# Side-chain replacements in a minibinder against a halobacterial ester cyclase

The target is an ester cyclase from Halobacteria.

Target sequence: MAQASTDTEQLLSEYANMWNEREYAKIPDLVSESFVIYDPAAPGGVARGRDGLEQFMRGIVSGFPDFHVTVLDTLSSEDKVMYEGRLSMTHEGEFDGIPPTGKKVELRYMGIIEIADGKVQQHRVYFNQLEALEQLGLTED

Starting binder: SYKERQRDLYDIIDLAIKVAELLPPEMREDEFQEFFRTVKEALRAGKPVRDVKKIAERIVEEVRRRMQ

The predicted pose of the binder on its target:
Amino acid sequence: MAQASTDTEQLLSEYANMWNEREYAKIPDLVSESFVIYDPAAPGGVARGRDGLEQFMRGIVSGFPDFHVTVLDTLSSEDKVMYEGRLSMTHEGEFDGIPPTGKKVELRYMGIIEIADGKVQQHRVYFNQLEALEQLGLTED
Amino acid sequence: SYKERQRDLYDIIDLAIKVAELLPPEMREDEFQEFFRTVKEALRAGKPVRDVKKIAERIVEEVRRRMQ
Repeated sequence: MAQASTDTEQLLSEYANMWNEREYAKIPDLVSESFVIYDPAAPGGVARGRDGLEQFMRGIVSGFPDFHVTVLDTLSSEDKVMYEGRLSMTHEGEFDGIPPTGKKVELRYMGIIEIADGKVQQHRVYFNQLEALEQLGLTED
Repeated sequence: SYKERQRDLYDIIDLAIKVAELLPPEMREDEFQEFFRTVKEALRAGKPVRDVKKIAERIVEEVRRRMQ
């Protein structure tokens, strides 16, 4: 029941850990050359390729040095996982042109990864942008 | 069969994407979460995956109607 989907969930775990540990050298091992992430936090909502992913990750960590995600629950097929996660981070650096606010963000978010040839090929991230801005103190002008 | 189960699980996850795509950005996470919890609860209750896929399809149609 869980065996084939555990390979897929293991890849999700390693991918999340790569983000949490800033393991940029693992990018070629974990994501495809054709990788795409759709994430509202990315410039234009998307980052492409291995270099695009690294650049996006470094930007996040630069603004939020304690960035951390936790996978809370999953539903998997052999090559696709949807998951519930939690994001925790503190705005301690400049991000998207905004000086650090010092505020903490803790958000539930949802995601999907698609896997091809044992690597993450696509990642979709869904979080409440208004809630994030409110926690950062950036709403209402 | 194993292959049929995997195809149905894949399709359920694709239906989650469709739920998100039917919604304005500010509603996506909450509705995706409700979709995810409903599907997971049905699976934990022992419903056949094919029946859970039917539930997921109904959720998509309900969201579609709400957003018209």

All structures and outcomes here come from a predictive model rather than measurement, so real binding may differ.

## Y2E

When Y2E is modeled, the complex is stabilized. On the binder's first helix, Y2 hydrogen-bonds to target E78, whereas the glutamate rests against target M1. Binder Y10 also loses its hydrogen bond to target K80, so the contacts don't readily explain the gain. This variant becomes the parent, the running best on which replacements are made and judged.

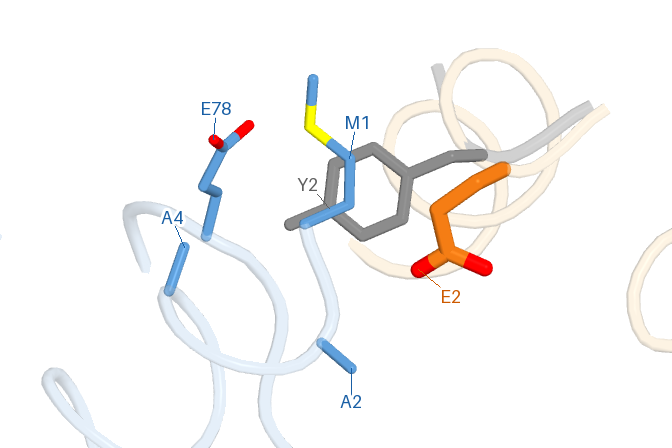
Y2E near target M1 and E78, with the old side chain gray, the new one orange and target residues blue. Dashes in these pictures mark polar contacts in a single prediction; a bond that most other predictions lack is treated as absent in the text.

## Q33D

The way I read the prediction, Q33D is a large loss for binding. This second-helix glutamine lies against target R108 and M110. Aspartate forms a salt bridge with R108, but binder D30 loses its own. Perhaps another acid beside binder E29 and D30 just competes for the same arginine. The parent keeps Q33.

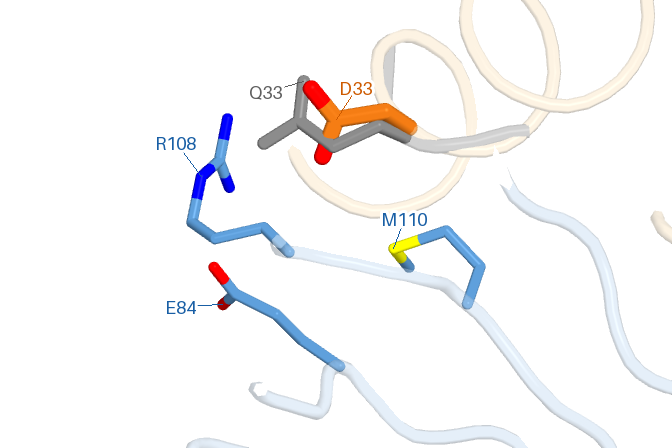
Q33D with target E84, R108 and M110.

## E29D

For the E29D variant, predicted binding is weaker. Binder E29, on the second helix, pairs with target R108 and reaches M110, Y126 and F127. The shorter aspartate instead hydrogen-bonds to target N128 and sits near the like charge of E131. Lost reach is the likely problem, and E29 stays.

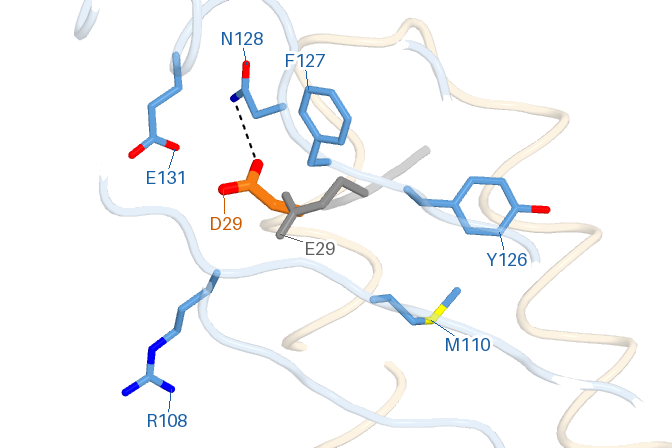
E29D among target R108, Y126, F127, N128 and E131.

## Y10S/F36Y

Modeling Y10S/F36Y gives a more stable complex. On the first helix, serine hydrogen-bonds to target D79 and K80, which the tyrosine only leaned against. On the second, Y36 keeps the ring's contacts, including target M82 and M110, and adds hydrogen bonds to the D73 side chain and the D73 and T74 backbone. Either replacement could be responsible, and both enter the parent.

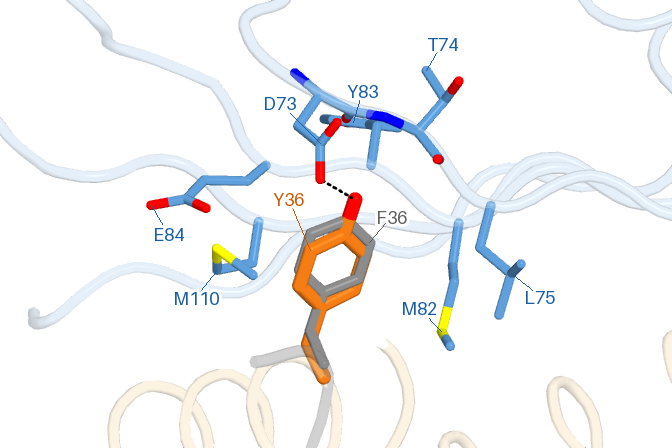
F36Y with target D73, T74, M82 and M110.

## Y36K

As I see it, Y36K is a major predicted loss for binding. Lysine makes salt bridges with target D73 and E84 and still touches the methionines, but gives up the backbone hydrogen bonds. I suspect a flexible, charged chain cannot cover this patch as a ring does. Y36 remains.

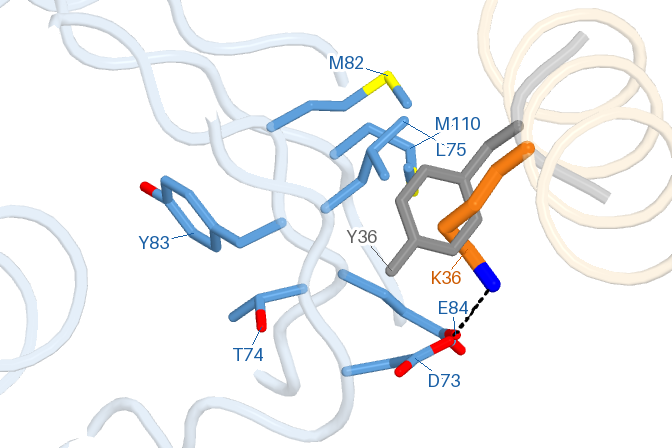
Y36K with target D73, M82, E84 and M110.

## E29F

For the E29F variant, the interface is predicted to bind about as well as the parent's. Phenylalanine gives up the salt bridge to target R108 but lies across R108, Y109, M110, Y126 and F127. Together with E29D, this suggests that reach matters more than charge here. The replacement is not carried forward.

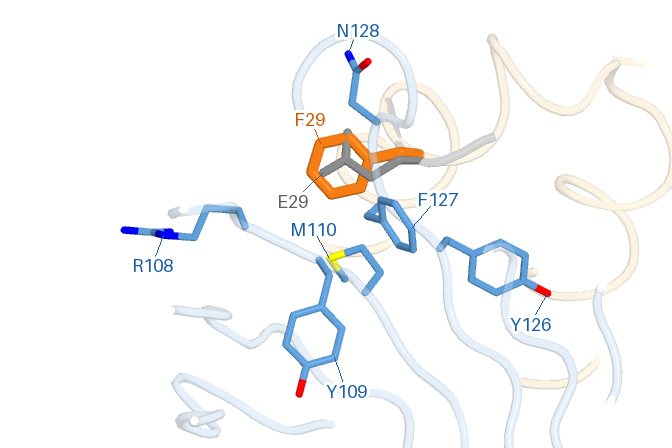
E29F with target R108, Y109, M110, Y126 and F127.

## I13E

When I13E is modeled, the complex is strongly destabilized. From the first helix, I13 nestles among target S76, K80, M82 and I112. Glutamate touches only target L75, and the binder shifts, pulling its Q6 and L9 off target E78 and S77. This largely nonpolar site probably resists burying a charge, and I13 stays.

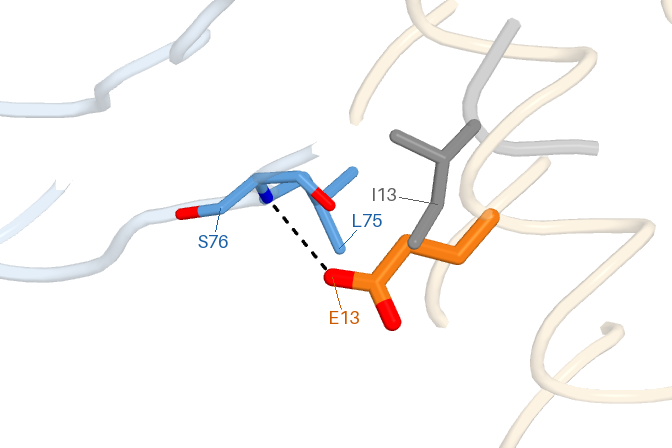
I13E in an overlay, with target L75 and S76.

## L9G/Q33R

My reading of the model is that L9G/Q33R costs a great deal of binding. Glycine removes the leucine's contact with target S77 and may loosen the first helix. Arginine keeps the glutamine's contact with target M110 and pairs with E84. The binder shifts, losing hydrogen bonds to target E78 and D79. This variant alone can't assign blame, and neither replacement is kept.

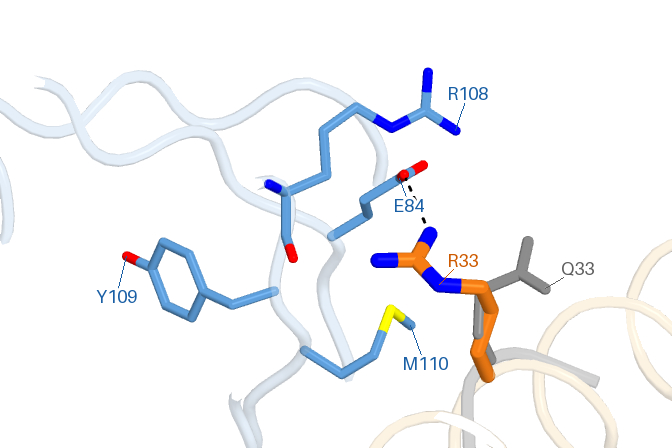
Q33R with target E84, R108 and M110.

## R28T

For the R28T variant, the modeled interface binds worse. Both side chains touch target Y126 from the second helix, although binder E21 loses its salt bridge to target R124, and binder Y36 loses contact with target Y83 and E84. Threonine's weaker helix preference may contribute, but the local contacts offer no clear cause. R28 is retained.

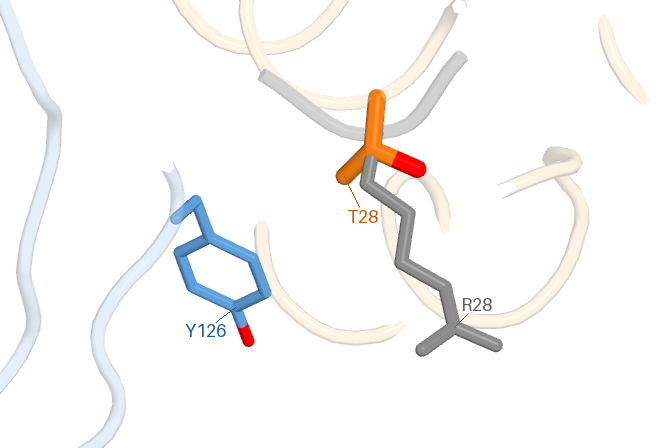
R28T beside target Y126.

## I13D

With I13D modeled, the complex is severely destabilized. The binder cannot be placed reliably, so there are no new contacts to interpret. As with glutamate, I infer that an acid is a poor match for target M82 and I112, which isoleucine covers. The parent is unchanged.

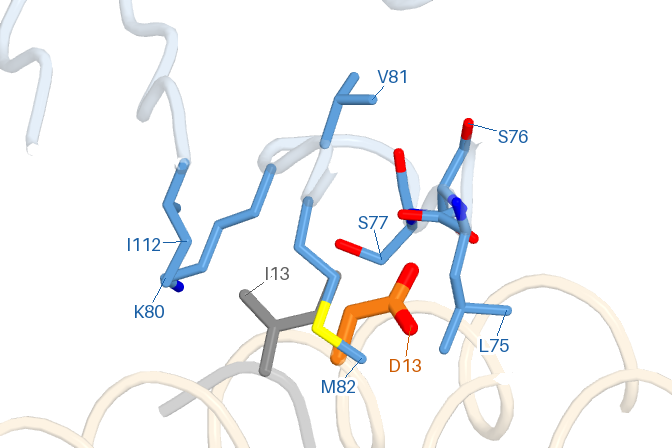
I13D overlaid on the parent, with target K80, M82 and I112.

## A16R/R44Y

I read A16R/R44Y as a heavy loss for predicted binding. In the parent, first-helix A16 just grazes target M82 and I112, while second-helix R44 pairs with target D73. The variant yields no trustworthy arrangement. Crowding at binder position 16, removal of the salt bridge, or both could be responsible. Neither replacement goes forward.

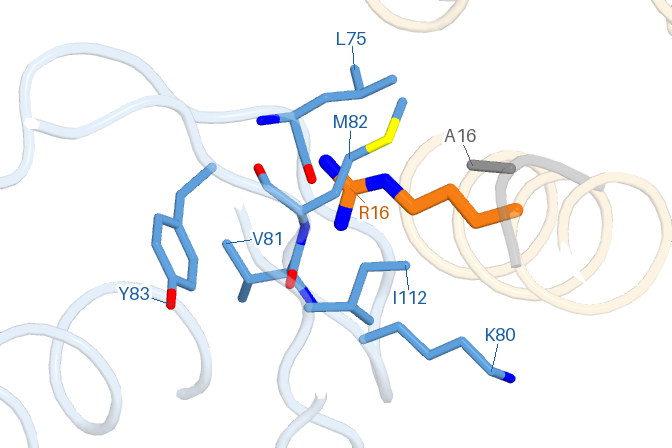
A16R overlaid on the parent, with target L75, M82 and I112.

## Q33R/Y36F

For the Q33R/Y36F variant, computed binding is about the same. Binder R33 pairs with target E84 and hydrogen-bonds to the R108 backbone, though it sits near that residue's positive charge. Binder F36 keeps a ring against target M82 and M110 but loses the tyrosine's hydrogen bonds. The effects may cancel, and the parent stands. Since R33 is tolerated here, L9G looks the likelier culprit in L9G/Q33R.

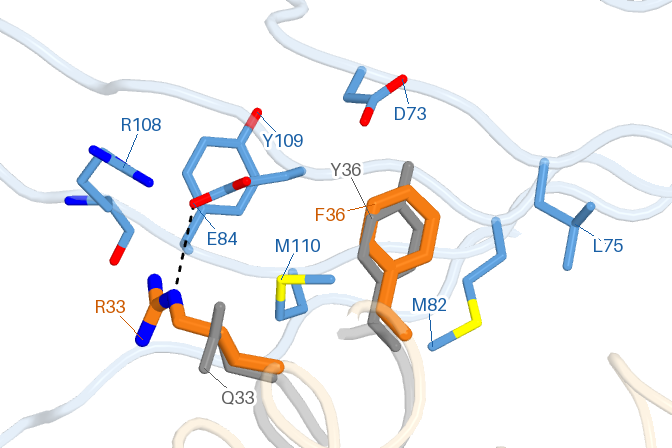
Q33R/Y36F with target D73, M82, E84 and R108.

## I13Y/E21R

When I13Y/E21R is modeled, the complex is far less stable, and the binder's position is too uncertain to give contacts. Tyrosine may be too bulky for the isoleucine's site, while arginine puts a positive charge where first-helix E21 paired with target R124. I can't separate these effects, and both replacements are dropped.

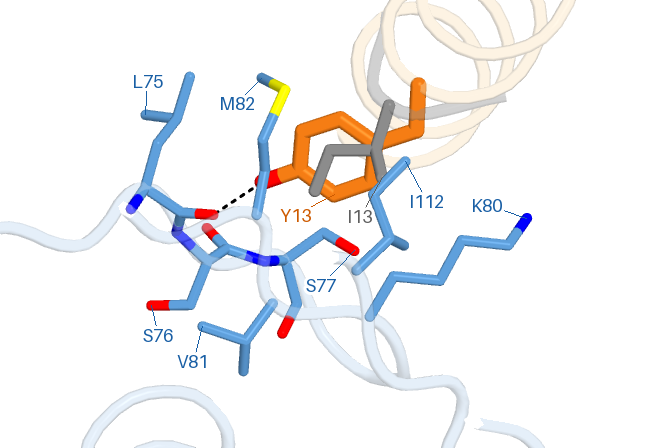
I13Y with target L75, K80, M82 and I112.

## E21D

The way I see it, E21D is a non-event for predicted binding. The shorter acid loses the salt bridge and only brushes target R124, which suggests that this pairing contributes little. The parent keeps E21.

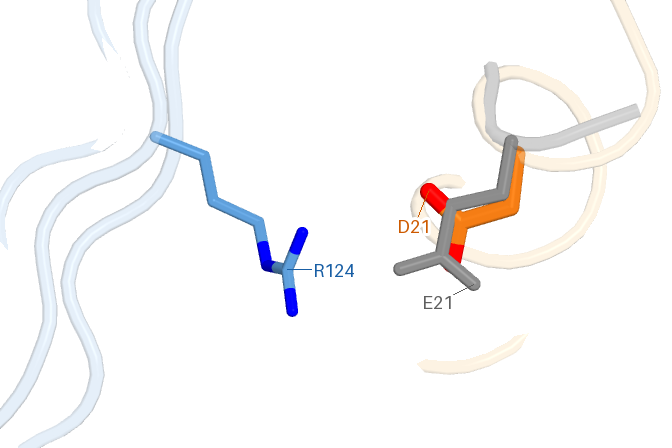
E21D beside target R124.

## F32L

For the F32L variant, the interface is predicted to bind better. On the second helix, leucine keeps the ring's contacts with target M82, M110 and Y126 but lets go of I112. Meanwhile binder I13 trades target S76 for L75 and V81, and binder A16 settles against target M82. A smaller hydrophobic residue may let the first helix seat more closely. L32 joins the parent.

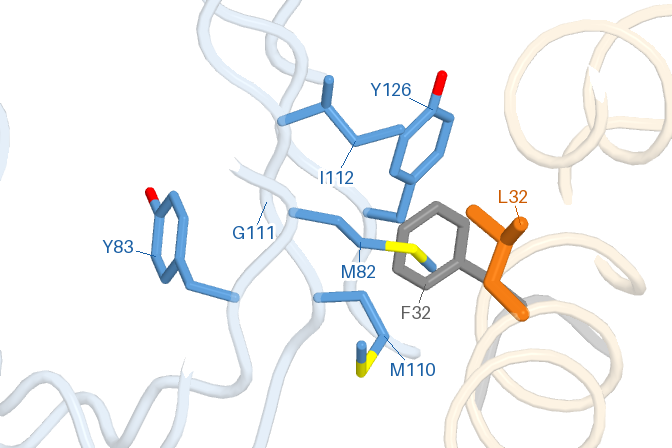
F32L with target M82, M110, I112 and Y126.

## I17V

Modeling I17V leaves the complex essentially unaffected. Valine touches target I112 and R124 from the first helix just as isoleucine does, so the extra carbon seems dispensable. I17 stays.

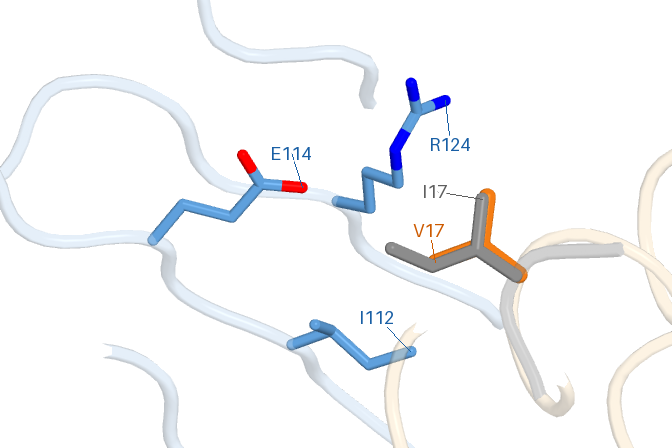
I17V with target I112, E114 and R124.

## The best design and what the target favors

The best design carries Y2E/Y10S/F32L/F36Y. Its interface is confidently modeled, and it is predicted to bind far better than the starting binder.

Final sequence: SEKERQRDLSDIIDLAIKVAELLPPEMREDELQEFYRTVKEALRAGKPVRDVKKIAERIVEEVRRRMQ

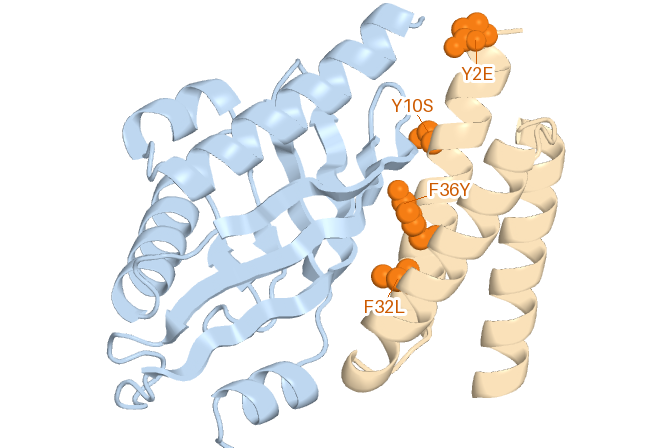
The whole final complex, with the target pale blue, the binder pale orange and side chains that differ from the start as orange spheres.

The predictions favor a well-fitted hydrophobic center over target L75, M82, M110, I112 and Y126. On the binder, that means isoleucine at 13, leucine over phenylalanine at 32, isoleucine or valine at 17, and an aromatic ring at 36. Position 16 is probably best left small.

Around that center, they favor binder E2 over tyrosine, and S10 together with Y36, which hydrogen-bond to target D79 and K80 and to target D73 and T74, respectively. Binder position 29 seems to need enough length to reach target Y126 and F127, and arginine is preferred to threonine at 28.

The replacements to avoid in the binder are acids at 13, aspartate at 29 or 33, lysine at 36 and probably glycine at 9. A new salt bridge is no guarantee on this surface: Q33D and Y36K both create such pairings, and both are predicted to bind far worse.